The surface this nanobody covers on cysteine dioxygenase from Pseudomonadota takes in a helical stretch near the N terminus, parts of several strands and the loops around them. All structures and binding effects here are computed; none is measured.

Target: MSRLTNLADRLLRWLLPRVAGKRKPDLTIGPLADPYLCRWYVLPRNRLFNVYLHQFWRSDDDRALHDHPWWSLSWCLRGTMVEHTIAPGGIHRRQRVRAGDVRLRTARAAHRLEVEHGAAPVYTLFITGPRLRAWGFHCPAAGWVPWQRFVAGTDDASRGLIGPGCGDEPVPDDPSNDWRKFSRKLTPWKERDHA

Starting nanobody: QVQLQESGGGLVQAGGSLRLSCAASGRTDLLPVMGWFRQAPGKEREFVAAVLRVGGNTYYADSVKGRFTISRDNAKNTVFLQMNSLKPEDTAVYYCAGGFLGEYPTEEKEYFYWGKGTQVTVSS

Folding the sequences together gives this model.
Amino acid sequence: MSRLTNLADRLLRWLLPRVAGKRKPDLTIGPLADPYLCRWYVLPRNRLFNVYLHQFWRSDDDRALHDHPWWSLSWCLRGTMVEHTIAPGGIHRRQRVRAGDVRLRTARAAHRLEVEHGAAPVYTLFITGPRLRAWGFHCPAAGWVPWQRFVAGTDDASRGLIGPGCGDEPVPDDPSNDWRKFSRKLTPWKERDHA
Amino acid sequence: QVQLQESGGGLVQAGGSLRLSCAASGRTDLLPVMGWFRQAPGKEREFVAAVLRVGGNTYYADSVKGRFTISRDNAKNTVFLQMNSLKPEDTAVYYCAGGFLGEYPTEEKEYFYWGKGTQVTVSS
């Protein structure tokens, strides 16, 4: 086991009783019986930067990559995920993220996280900067769609479920082909979830 | 915060059966793993059985496999241990435990919450 993997495990075992063990998640996305993501605020939430403990139960269930309202640093503390991105030239990139791995992402960097069957839960330490933009999904034909229009509803249970999604866009024959045609064009929307 | 309370212990003749229950209060819907450990007088606490929230996978110590069955009712936040064909060697205090990890469900350090224990005594 690498030193980074050992440090991640020690940090997680230190964090769990002090954060998750003392209170329920500050945010649970997805239905309570089948959650997608649980989040604890490791520090009091603020406008400068935030530190979250994330517990992933399921893959990002979307057919599109998503971006974020802030830059982020993600440190995988336990488990394994696959990160899906689109590289220059429309190339679908799949990169395994294991315990000990760190990822730094700009707010506009679009990705999708896959939790392998039987690998749940996956734990990450997640650090964000200030909220500076709306976030959403990159649909192949429609371009950027704000998250509110993509998911089943804006309440915590519905946010983890696909609603209108990419609308009337054709369902691809090969799921991986959607990634090569993604538009990175951003459409300004009202920012209802920045608070 | 999560609190665990065991019940169902007692005195039983060898060959008999008991069903232990562990009621969890607070937020047990987020515990990836729940399990049972036991400690006989003068011995270290040892793993008995565990069950995962997702998939329902179960794990048993070799000494109880085939005789004990662990189950979980997520709707009632309750974990059960059905103990059949009991032997005097099963005499111990049985502890309910819960954890957030679940990768090594037989290891005591994977569990963060512990009940106070319930006595099981199997007479010959």

Numbering runs sequentially along each chain, not by an antibody scheme.

## Design 1: F100P

The starting nanobody is our working design. It cannot be placed reliably on the target, so the contacts of its CDR3 residue Phe100 are unknown. With F100P, the predicted association seems to deteriorate. Proline removes both an aromatic ring and a backbone NH, but the variant's placement is also too uncertain to blame either loss.

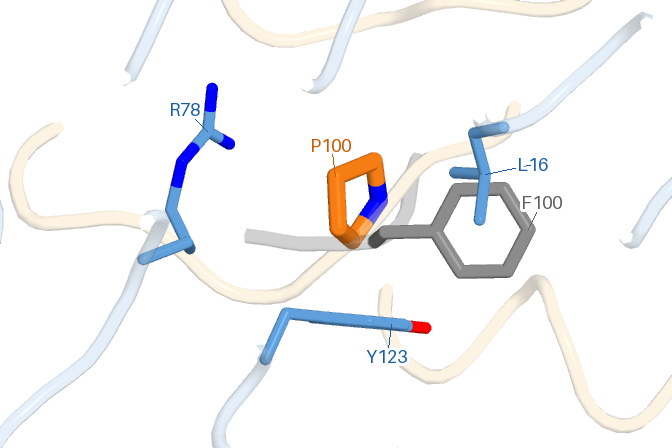
F100P near target Leu16, Arg78 and Tyr123, with the old binder laid onto the new pose (old side chain gray, new one orange, target residues blue). Throughout, dashed lines are the polar contacts of just the one model drawn; the description keeps to bonds found in a majority of the models.

## Design 2: L30A/L101F/F112D

This changes Leu30 in CDR1 and Leu101 and Phe112 in CDR3, none with known partners. One would expect the variant to bind more weakly than the working design. No dependable pose emerges, and the three effects cannot be separated.

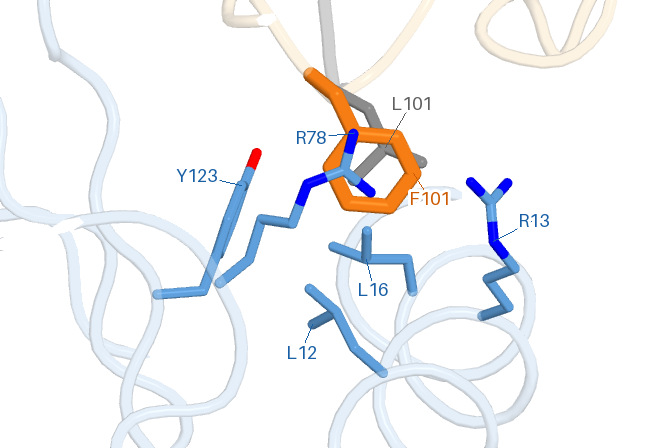
L101F with target Leu12, Arg13, Leu16, Arg78 and Tyr123.

## Design 3: R27D/P32M/F100L

Here CDR1 residues Arg27 and Pro32 change along with Phe100, again with no contacts to go on. In the prediction, this binder underperforms the working design. Reversing a charge or freeing a proline-constrained backbone could matter, but the binding geometry remains unresolved.

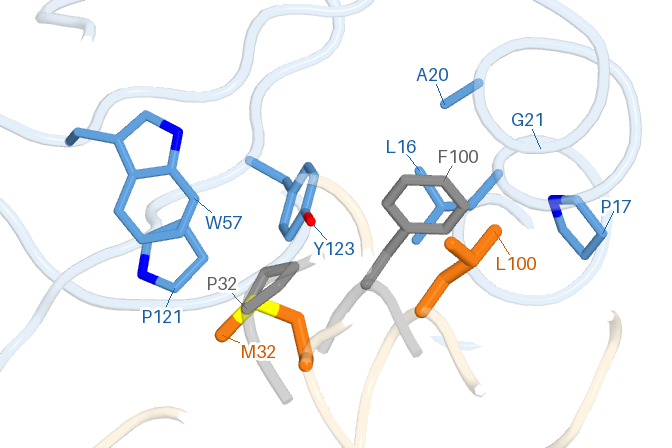
F100L and P32M with target residues including Leu16, Trp57, Pro121 and Tyr123.

## Design 4: R27Y/F100Y/L101E

Tyrosines replace the binder's Arg27 and Phe100, and an acid replaces Leu101; what the old residues touched is unknown. Once these mutations are made, the binder is expected to grip more loosely than the working design. There is still no trustworthy pose to say why.

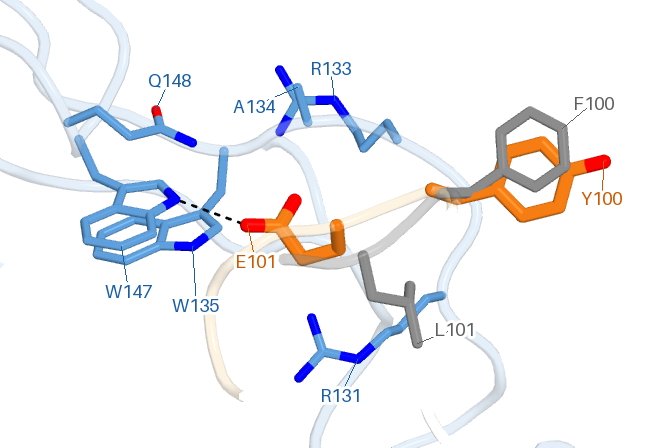
F100Y and L101E near target Arg131, Arg133, Trp135 and Trp147, with the old binder laid onto the new pose.

## Design 5: F100L

Binder Phe100, its partners still undefined, now becomes leucine alone. Introduce F100L and what you get is no shift in predicted binding. Placement stays uncertain, though another sizeable hydrophobic residue can apparently stand in for the ring. The working design is unchanged.

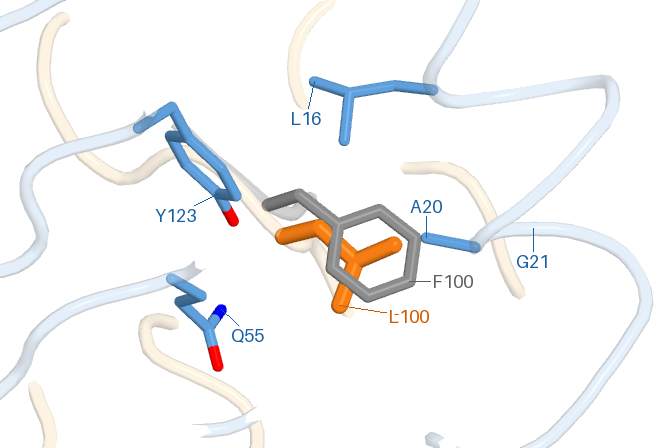
F100L with target Leu16, Ala20, Gly21, Gln55 and Tyr123.

## Design 6: F100T

The same phenylalanine becomes a small, polar, beta-branched residue. With F100T, the modelled association seems to weaken. No reliable contacts explain this, but the comparison with leucine suggests that hydrophobic bulk matters here.

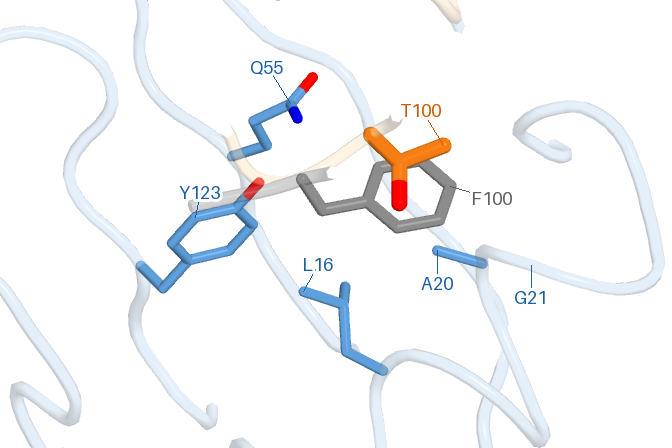
F100T with target Leu16, Ala20, Gly21, Gln55 and Tyr123.

## Design 7: V54R/L101F/F112V

Val54 in CDR2 changes together with Leu101 and Phe112, all without assigned contacts. One would expect this variant to bind more tightly than the working design, and it takes over that role.

Now there is a credible pose. Binder Arg54 forms a salt bridge with target Asp34, hydrogen-bonds to the Trp57 backbone and lies against Trp57 and Arg58, despite the latter's like charge. Binder Phe101 nestles among target Leu12, Arg13, Leu16, Arg78 and Tyr123, whose aliphatic and aromatic surfaces should suit a ring. Binder Val112 makes no lasting contact.

Arg54 and Phe101 look like the useful changes, but neither is isolated here, and L101F was also in the weaker-predicted design 2.

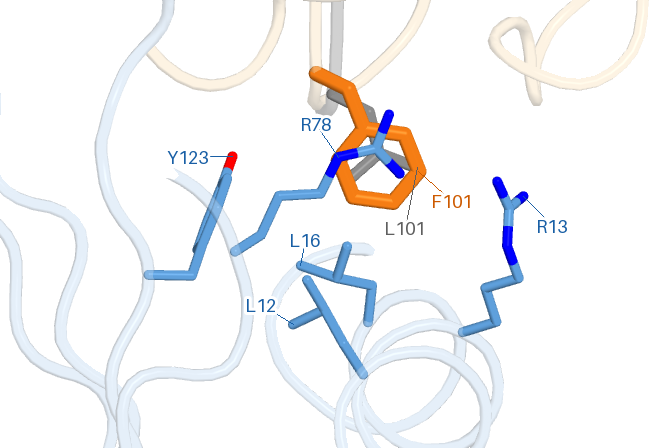
L101F among target Leu12, Arg13, Leu16, Arg78 and Tyr123.

## Design 8: P32Q

Pro32 in CDR1 rests against target Trp57 and Pro121. With glutamine there, the binder is predicted to underperform the working design by a wide margin, and its pose becomes uncertain. Proline probably supplies a compact nonpolar surface and a loop shape that flexible, polar glutamine cannot.

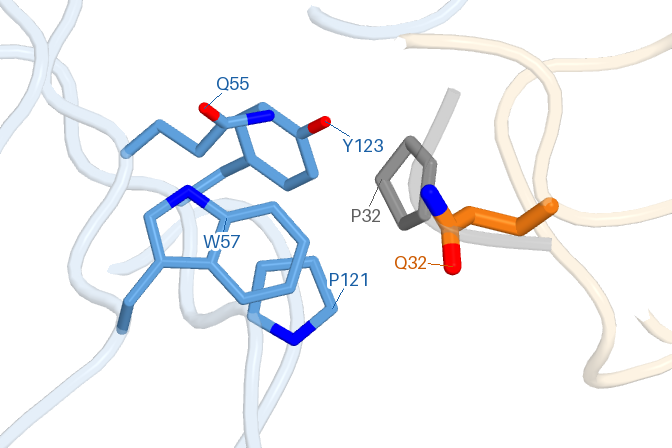
P32Q with target Gln55, Trp57, Pro121 and Tyr123.

## Design 9: R53H

Arg53 in CDR2 also leans on target Trp57. Once R53H is made, the binder is expected to grip about as tightly as the working design. Histidine keeps that contact, suggesting that a flat group beside the indole matters more than a full positive charge. Arg53 stays.

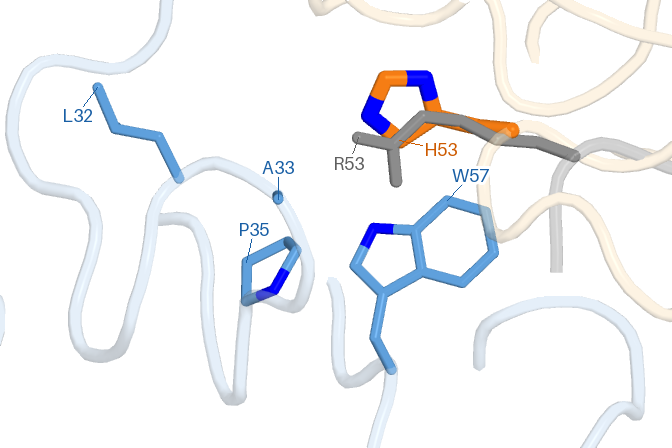
R53H with target Leu32, Ala33, Pro35 and Trp57.

## Design 10: R54G

Binder Arg54 pairs with target Asp34 and touches Trp57 and Arg58. Introduce R54G and you get a steep decline in predicted binding, with no settled pose. Glycine offers neither the salt bridge nor the packing and may loosen CDR2, so Arg54 looks like an anchor.

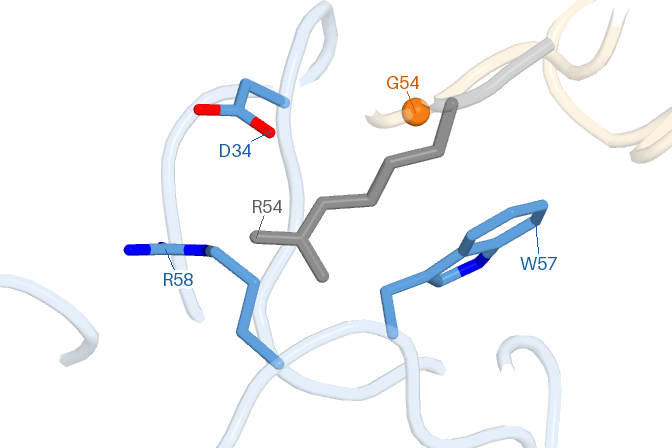
R54G with target Asp34, Trp57 and Arg58.

## Design 11: L30S

Leu30 in CDR1 contacts Pro25 in a target loop. With L30S, the computed association seems to improve, and the mutation joins the working design.

Ser30 has no consistent target partner. Binder Arg27 also loses its packing against target Arg23, and binder Arg54 its hydrogen bond to the Trp57 backbone. The contacts therefore don't explain the gain; perhaps a small polar residue simply suits this loop better.

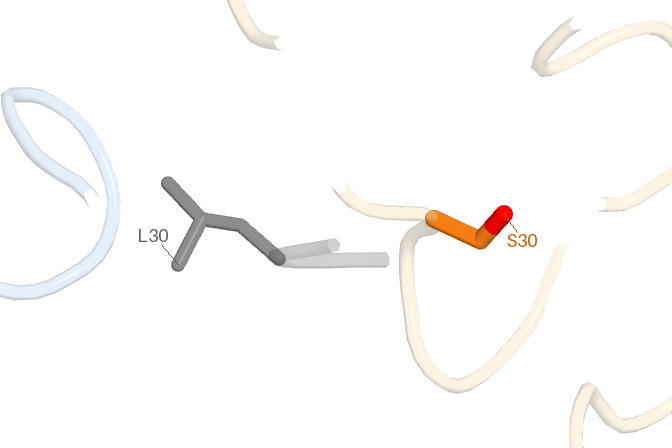
L30S, with the old binder laid onto the new pose and no target residue close enough to draw.

## Design 12: Y113Q

Tyr113 in CDR3 only grazes target Pro17 and Gly21. One would expect the Y113Q variant to bind more weakly than the working design.

Gln113 meets Gly21 and hydrogen-bonds to its backbone, but the pose shifts. Binder Val2 gains target Arg23, while binder Leu52 leaves target Ala119. Binder Arg54 regains its Trp57 backbone bond and escapes the charge of Arg58, yet loses the Asp34 salt bridge. Those losses plausibly outweigh the gains.

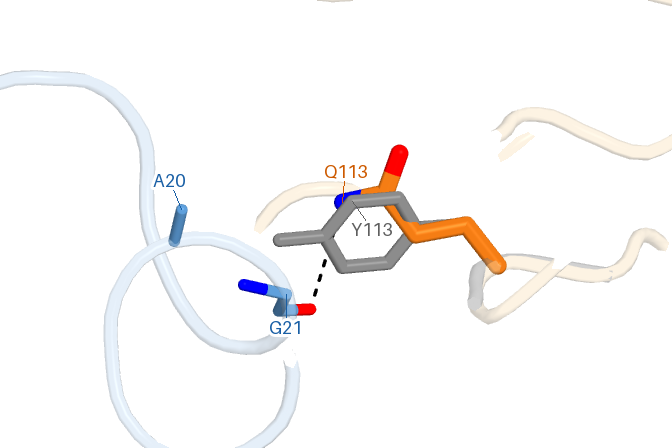
Y113Q near target Ala20 and Gly21, with the old binder laid onto the new pose.

## Design 13: F100Y

Binder Phe100 sits against the target's helical Leu16, Ala20 and Gly21, while its backbone hydrogen-bonds to target Tyr123. With tyrosine there, the binder outperforms the working design in the prediction, so F100Y is carried forward.

Tyr100 keeps the Leu16, Ala20 and Tyr123 interactions and adds a hydrogen bond to the Gly21 backbone. Elsewhere, binder Val2 and Asp29 pick up target Gly21 and Pro25 respectively, and binder Arg54 loses touch with target Ala119. The likely benefit is a polar bond gained without giving up the ring. Design 4 also contained F100Y, but in another background and alongside R27Y/L101E.

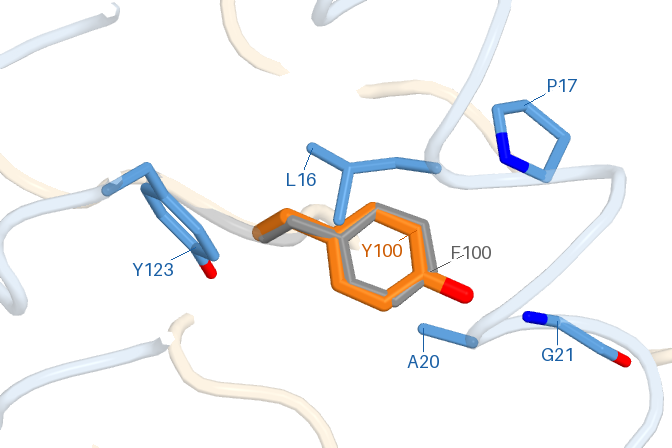
F100Y with target Leu16, Pro17, Ala20, Gly21 and Tyr123.

## Design 14: Y100D

Aspartate replaces that tyrosine, which spans target Leu16, Ala20 and Gly21. Once Y100D is made, the binder is expected to grip far more loosely than the working design, and it can no longer be placed reliably. A short, charged side chain probably cannot cover this nonpolar patch and is costly to bury.

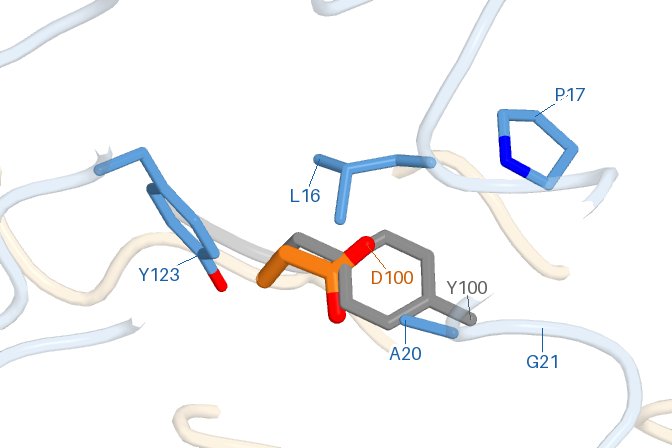
Y100D with target Leu16, Pro17, Ala20, Gly21 and Tyr123.

## Design 15: F101R

Binder Phe101 is surrounded by target Leu12, Arg13, Leu16, Arg78 and Tyr123. Introduce F101R and what you get is a large drop in predicted binding and an unresolved pose. Presumably arginine fits poorly against the leucines and is repelled by the two target arginines.

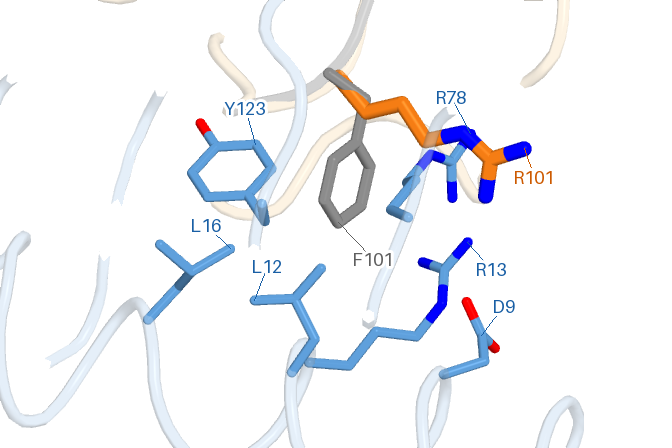
F101R laid onto the earlier design's pose, with target Asp9, Leu12, Arg13, Leu16, Arg78 and Tyr123.

## What this target wants

The best overall is design 13, which carries L30S/V54R/F100Y/L101F/F112V. It is predicted to bind far better than the start, through a confidently modelled interface.

Final nanobody: QVQLQESGGGLVQAGGSLRLSCAASGRTDSLPVMGWFRQAPGKEREFVAAVLRRGGNTYYADSVKGRFTISRDNAKNTVFLQMNSLKPEDTAVYYCAGGYFGEYPTEEKEYVYWGKGTQVTVSS

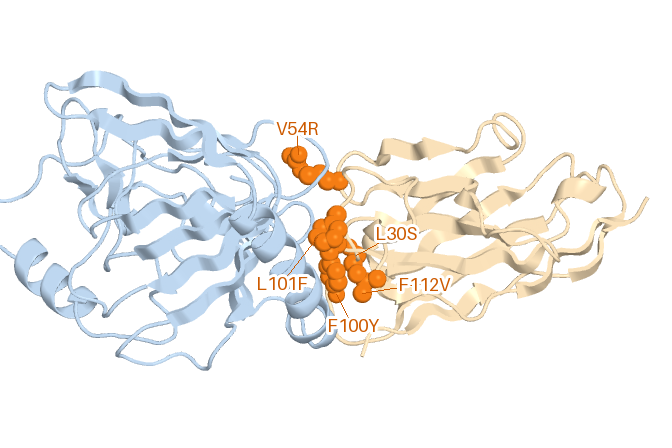
The whole final complex, target pale blue and binder pale orange, with side chains that differ from the start as orange spheres.

The predictions favor two aromatics in CDR3 against the target's helical stretch: phenylalanine at 101, and at 100 a tyrosine that also reaches the Gly21 backbone. Nearby, binder Glu103 and Glu110 form salt bridges with target Arg78, though neither is tested by mutation.

Around target Trp57, they favor proline at binder position 32 and arginine at 54 to pair with target Asp34, while position 53 accepts arginine or histidine. Serine is preferred to leucine at binder position 30, and tyrosine to glutamine at 113, although neither preferred residue touches much.

On these predictions, avoid proline, threonine or aspartate at 100, positive charge at 101, glutamine at 32 and removing the side chain at 54. Be wary, too, of a new hydrogen bond that comes at the cost of the Asp34 salt bridge.